Editing a nanobody against a Rieske 2Fe-2S domain-containing protein from Bacillaceae

Target sequence: MNEMGGKLMEKHVLCDKEKLEIGDKEIFQVGRISIVLIRTEDGFHAMRNVCPHQGGPLGKGALQGAALPSDVGEYCYDKKRDVLYCPWHHWDFDVKNGCSIRNPESVKVKTYKVSVEEESVVLYK

Starting nanobody, numbered sequentially along the chain: QVQLVESGGGLVQPGRSLRLSCAASGYIDDDSVMAWYRQAPGKQRELVASIFSNGFAYYADSVKGRFTISRDNGKNTVYLQMNSLKPEDTAVYYCNVMGTDYWGQGTQVTVSS

The predicted pose of the binder on its target:
């Protein structure tokens, strides 16, 4: 077992890093857990493959960028977030932290740490 | 491993209440969403309610206002309070860690006069 952030973590090799291009996503079964792996310009991200709204498969939804809303008297320049939309009711989640765009304080999808090790994408859980 | 055990099902008359419990053993991370699903004969399993560790909850339209999901993190237990029960609520009710294959065995709820 490998340590990450002071915790003992299980290492799981998901795929070759070249399997996904930027903008691609793929669903993996890791033991008893369904996970969507997402590649963006910032690298790889992993989320539990379920929308907490009605249980929809997040990995079947659309991956798109979104502009962040700005406060009064403030401009939100060049803020682009990669957002995964649930295919059932279009709930939207930031792929980096799993937080709902519309309700970030209350609604979150579990995320997993991933890294590229020896040309492979590795998930830690 | 996570093991989930449901209890509290039974036969009740319409308009009555039942409270279901789901006791979890093993580790469930803080970010997991717990859920109740149900399956009536001949129908697909459907989500009834879900709850985050912070207590935020969602409900299917068919049960909204009648059912309340709650969670006791200290006891690692999730509850479903089912009020104003109707015959169409008859189903086997299952506890689940959302996005996983961790399911309980189910508990039967039958609403009949």
């Amino acid at each position: 077992m490998n340590e990450m952030g002071g915790k003992l973590m299980e290492k799981h090799v998901l795929c070759d890093k070249e399997k996904l291009e930027i903008g691609d996503k793929e669903i993996f079964q890791v033991g008893r857990i369904s996970i969507v792996l997402i590649r963006t310009e910032d690298g790889f991200h992993a989320m539990r493959n379920v929308c907490p709204h009605q249980g929809g498969p997040l990995g079947k939804g659309a991956l798109q960028g979104a502009a962040l809303p700005s406060d009064v008297g403030e401009y939100c320049y060049d803020k682009k977030r990669d957002v995964l939309y649930c295919p059932w009711h279009h709930w939207d989640f930031d792929v980096k932290n799993g937080c709902s765009i519309r309700n970030p304080e209350s609604v979150k999808v579990k995320t997993y740490k991933v890294s590229v090790e020896e040309e492979s994408v590795v998930l830690y859980k | 491993q996570v093991q989930l055990v449901e209890s509290g099902g039974g036969l009740v008359q319409p308009g009555r209440s039942l409270r279901l419990s789901c006791a979890a053993s093993g580790y469930i991370d803080d970010d997991s969403v717990m859920a109740w699903y149900r399956q009536a004969p001949g129908k697909q399993r459907e989500l009834v309610a879900s709850i985050f560790s912070n207590g935020f909850a969602y409900y299917a339209d068919s049960v909204k206002g009648r059912f309340t999901i709650s969670r006791d993190n200290g006891k690692n237990t999730v509850y479903l309070q089912m009020n104003s029960l109707k015959p169409e609520d008859t189903a086997v009710y299952y506890c689940n860690v959302m996005g996983t294959d961790y399911w309980g065995q189910g508990t039967q709820v039958t609403v009949s006069s």

All structures and binding outcomes here are computational predictions, and none has been measured.

1. The binder's V33, in CDR1, rests against target P52. What does V33S do? It is expected to help and becomes the baseline. Serine only grazes P52, but binder S50 gains a hydrogen bond to the target's H53 backbone, and binder Y58 reaches H53. The smaller side chain may let its neighbours settle closer to this loop.

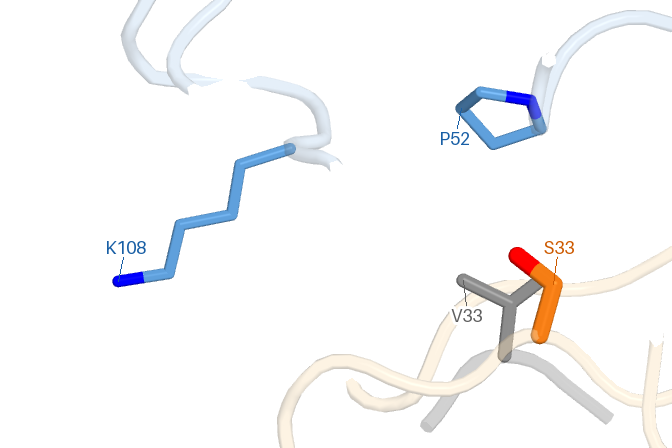
V33S beside target P52 and K108, with the old side chain gray, the new one orange and target residues blue. Each close-up shows one of several predicted models, with close polar atoms joined by dashes; the text goes by what most predictions agree on, which may be fewer bonds.

2. Binder D29, also in CDR1, forms a salt bridge with target R48 and touches K110. How does D29M fare? The modelled interaction gets weaker, so the baseline stands. Methionine finds no lasting contact, and binder D31 loses its salt bridge to target K108. This basic patch probably favors a negative charge.

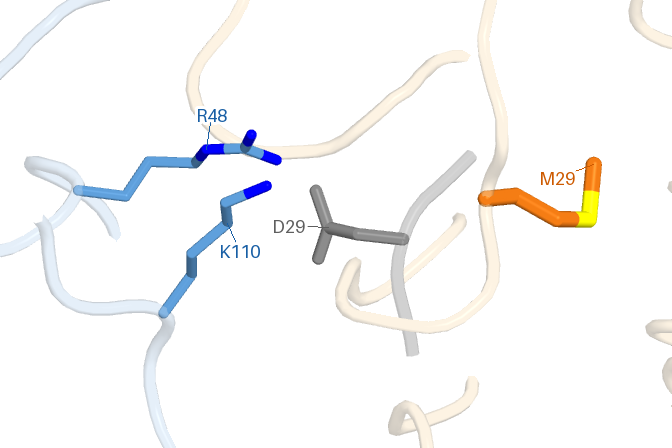
D29M with target R48 and K110.

3. In CDR3, binder M98 lies against target V50 and hydrogen-bonds to R48 through its backbone. What follows from M98E? It is expected to hurt badly and is dropped. The binder can no longer be placed reliably, so the new contacts are unknown. Burying a charge against valine may be the cost.

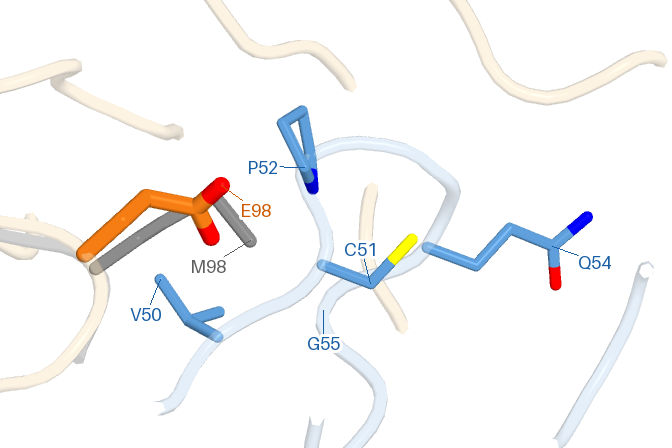
M98E with target V50, C51, P52, Q54 and G55.

4. Binder F52, in CDR2, leans on target V107 and K108. Does F52Y change anything? The modelled interaction stays about the same, and F52 remains. Tyrosine keeps both contacts, touches target S106 and hydrogen-bonds to the K108 backbone. That bond may only repay the cost of taking the hydroxyl out of water.

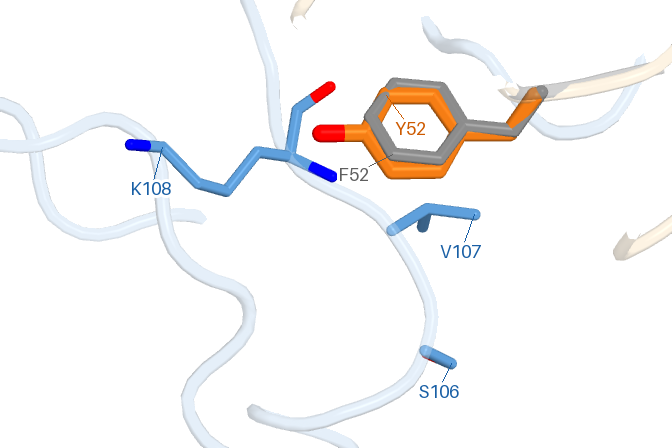
F52Y with target S106, V107 and K108.

5. Binder Y58, in CDR2, sits against target H53 and W91. What happens with Y58F? The modelled interaction gets stronger, and the edit joins the baseline. Phenylalanine keeps those partners and adds target P52 and V107, though binder S50 loses its bond to H53. Without the hydroxyl, the ring probably fits this largely nonpolar patch better.

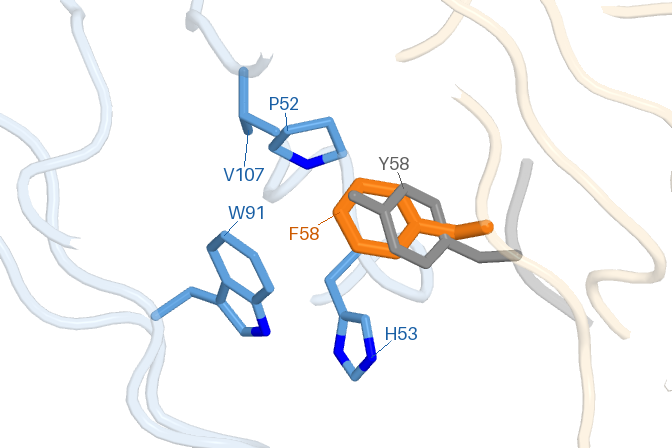
Y58F with target P52, H53, W91 and V107.

6. Binder M98 now touches both V50 and P52 on the target. How does M98W turn out? The modelled interaction gets far weaker, and methionine stays. No dependable binding arrangement emerges. Taken with M98E, this suggests a site suited to a slim, flexible, nonpolar side chain.

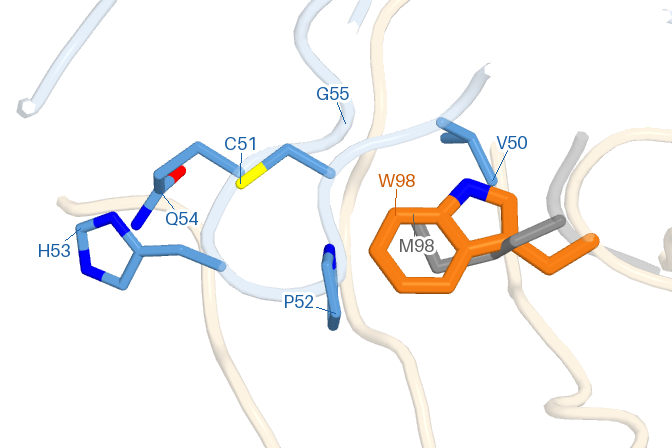
M98W with target V50, C51, P52, H53, Q54 and G55.

7. In the current baseline, binder D29 touches target K110. What comes of D29E? It is expected to make little difference and is not kept. Glutamate retains that contact, forms salt bridges with target R48 and K125, and hydrogen-bonds to Y112, while binder D31 leaves K110. The added contacts do not explain the flat result, but either acid seems acceptable.

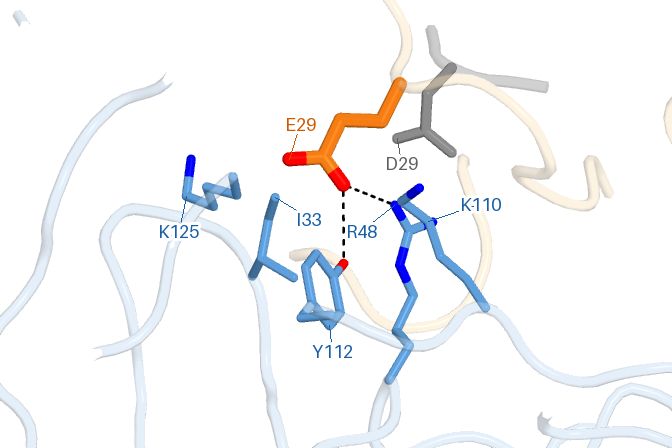
D29E, with the old binder laid onto the new pose, near target I33, R48, K110, Y112 and K125.

8. Binder D31, in CDR1, makes a salt bridge with target K108 and touches K110. What is the effect of D31E? The modelled interaction holds steady, so the baseline keeps D31. Glutamate preserves the bridge and lies against both lysines, whose flexible side chains can probably accommodate either length of acid.

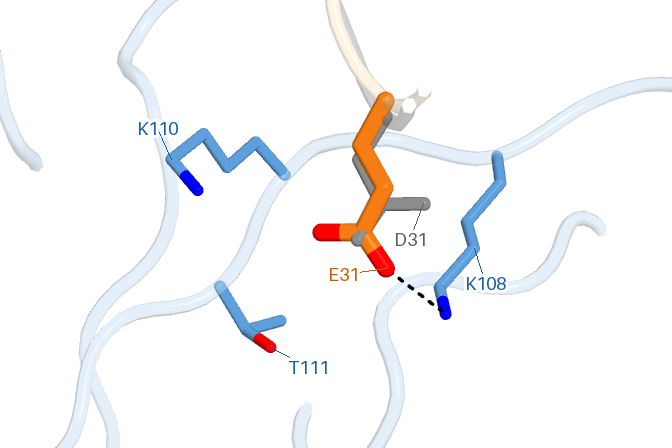
D31E with target K108, K110 and T111.

9. Binder F56, in CDR2, covers target S106 and V107. Where does F56T lead? It is expected to help and is carried forward. Threonine keeps both contacts and hydrogen-bonds to the S106 backbone, while binder N54 gains a bond to the target's E105 backbone. A small polar residue seems to suit this loop's available backbone better than a ring.

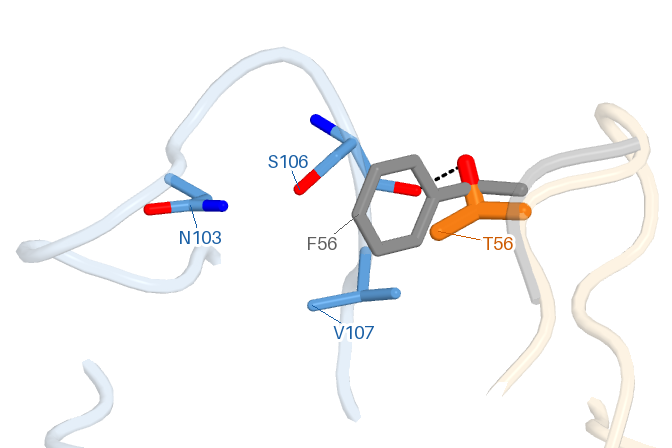
F56T with target N103, S106 and V107.

10. Binder N54, in CDR2, hydrogen-bonds to the backbone of target E105 and S106. What about N54Y? The modelled interaction gets much weaker, and the edit is discarded. Tyrosine makes no stable contact with the target. Its long ring probably cannot place a donor where the compact amide does.

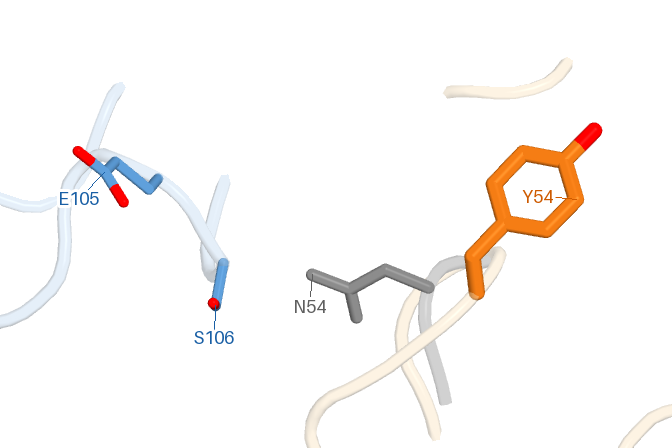
N54Y with target E105 and S106.

11. Binder F58 contacts target P52, H53, W91 and V107, while binder V97, in CDR3, just brushes R48. How does F58G/V97P perform? The pair is expected to hurt greatly, leaving the baseline unchanged. Neither new residue holds a contact, and binder T56 and Y59 lose hydrogen bonds to target S106 and Q54. Removing the ring may leave a gap, and proline may distort CDR3, but their effects cannot be separated.

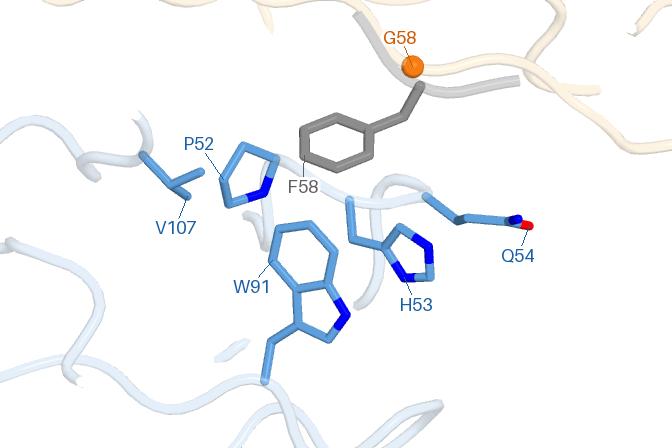
The F58G edit with target P52, H53, Q54, W91 and V107.

12. Binder F52 meets target V107 and K108, and binder T100, in CDR3, meets R48. What does F52S/T100V bring? The modelled interaction gets far weaker, and neither edit is kept. Serine trades the ring's contacts for a hydrogen bond to the target's S106 backbone, and valine touches target I33 instead of R48. Binder N54 loses its bond to S106, and binder D101 its salt bridge to target R32. Either edit, or both, could be responsible.

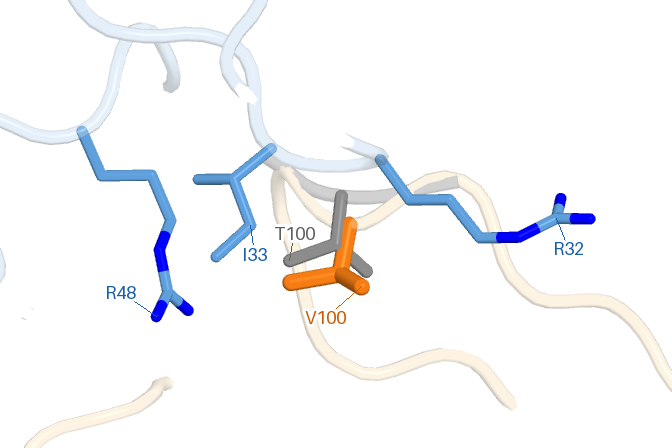
The T100V edit with target R32, I33 and R48.

13. Binder D31 bridges to target K108 and touches K110, while binder F52 still meets V107 and K108. What results from D31E/F52L? The modelled interaction gets stronger, and both edits enter the baseline. Glutamate forms salt bridges with both lysines, and leucine nestles against target P52 and V107. Binder D29 gains a bridge to K110, and binder S50 regains its bond to the H53 backbone. D31E alone was neutral on an earlier baseline, which hints at a role for leucine's fit, but F52L is not tested alone.

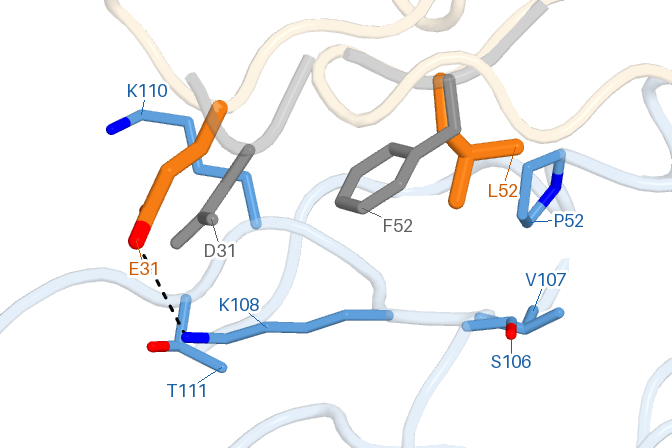
D31E/F52L with target P52, S106, V107, K108, K110 and T111.

14. Binder G99, in CDR3, shares a backbone-to-backbone hydrogen bond with target S34. What does G99E do? It is expected to hurt severely, so glycine stays. The prediction settles on no trustworthy placement for the binder. Such a close backbone approach may leave no room for glutamate, or may need a conformation that glycine adopts more easily.

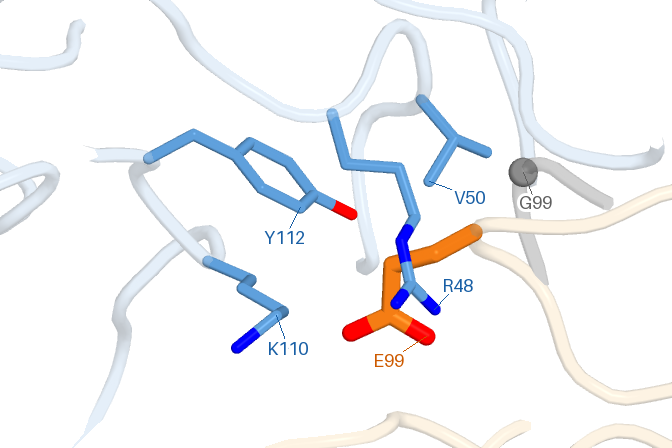
G99E, with the variant laid onto the earlier design's pose, near target R48, V50, K110 and Y112.

15. Binder F58 still sits among target P52, H53, W91 and V107. How does F58W compare? The modelled interaction gets much weaker, and F58 is retained. Tryptophan touches the same residues, but elsewhere the binder loses the E31 bridge to target K110, the T56 bond to S106 and the M98 contact with P52. The larger ring may nudge the binder out of position.

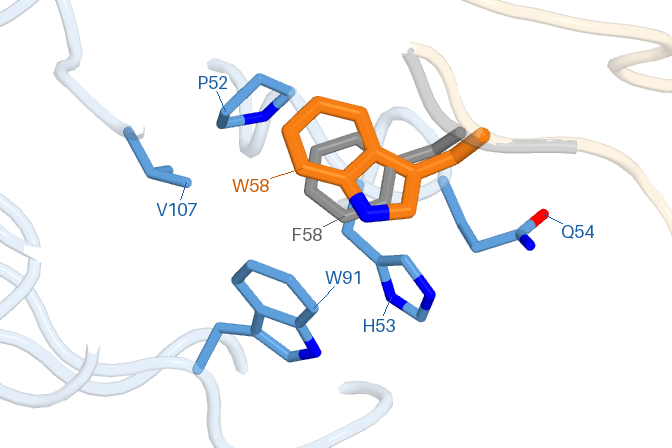
F58W with target P52, H53, Q54, W91 and V107.

16. Binder D101, in CDR3, holds target R32 through backbone hydrogen bonds and a salt bridge. Does D101S matter? The modelled interaction is essentially unchanged, and the baseline keeps D101. Serine preserves the backbone bonds and replaces the bridge with a hydrogen bond, suggesting that the charge is dispensable here.

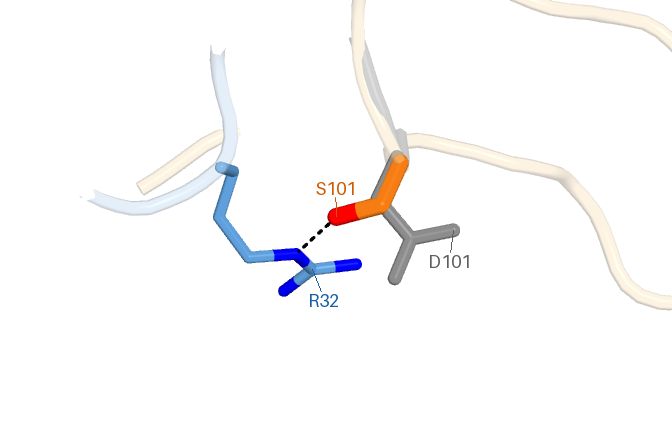
D101S with target R32.

17. Binder D29 forms salt bridges with target R48 and K110, and binder T56 hydrogen-bonds to the S106 backbone. What follows from D29P/T56F? The pair is expected to hurt and is set aside. Proline only skims target I33 and R48, phenylalanine touches S106 and V107 without the hydrogen bond, and binder E31 loses its bridge to K108. The result agrees with rounds 2 and 9, though neither edit's share can be assigned.

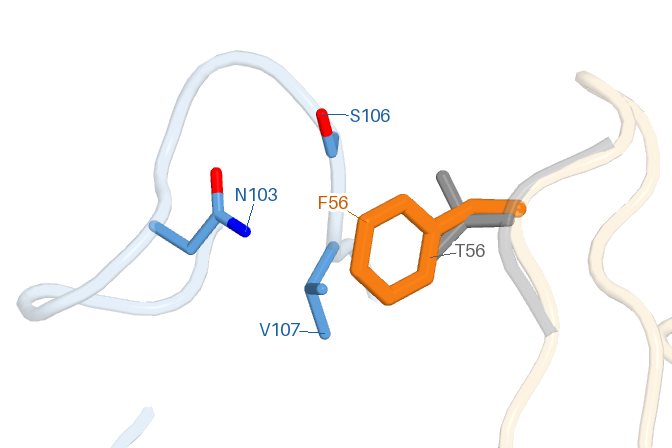
The T56F edit with target N103, S106 and V107.

The best design overall comes from round 13 and carries D31E/V33S/F52L/F56T/Y58F. Its interface is predicted with confidence, and its modelled interaction is far stronger than that of the starting nanobody.

Final sequence: QVQLVESGGGLVQPGRSLRLSCAASGYIDDESSMAWYRQAPGKQRELVASILSNGTAFYADSVKGRFTISRDNGKNTVYLQMNSLKPEDTAVYYCNVMGTDYWGQGTQVTVSS

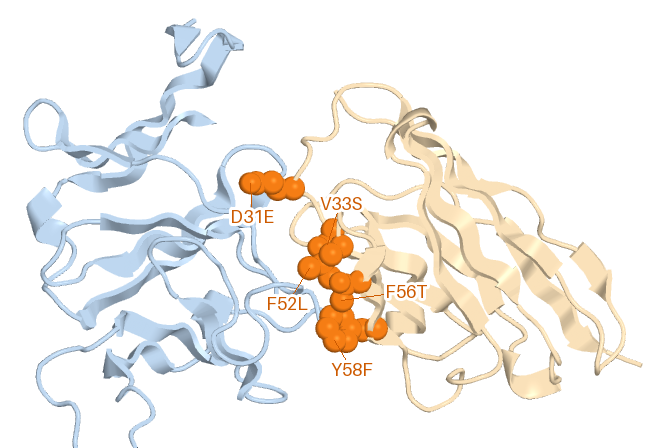
The whole final complex, with the target pale blue, the binder pale orange and side chains that differ from the start as orange spheres.

Against the target's basic patch of R48, K108 and K110, the predictions favor acids at binder positions 29 and 31, with aspartate and glutamate each tolerated. Around target P52, H53, W91 and V107, they favor nonpolar side chains of measured size: phenylalanine at binder position 58 and leucine at 52, the latter tested only alongside E31. Serine is preferred to valine at nearby binder position 33. The target's S106 backbone suits compact hydrogen-bonding residues, here binder N54 and T56.

In CDR3, the predictions favor keeping M98 against target V50 and P52, and G99 against S34. Binder position 101 holds target R32 about equally well with aspartate or serine. They argue against removing the acid at binder position 29, placing aromatic rings at 54 or 56, tryptophan at 58 or 98, and glutamate at 98 or 99.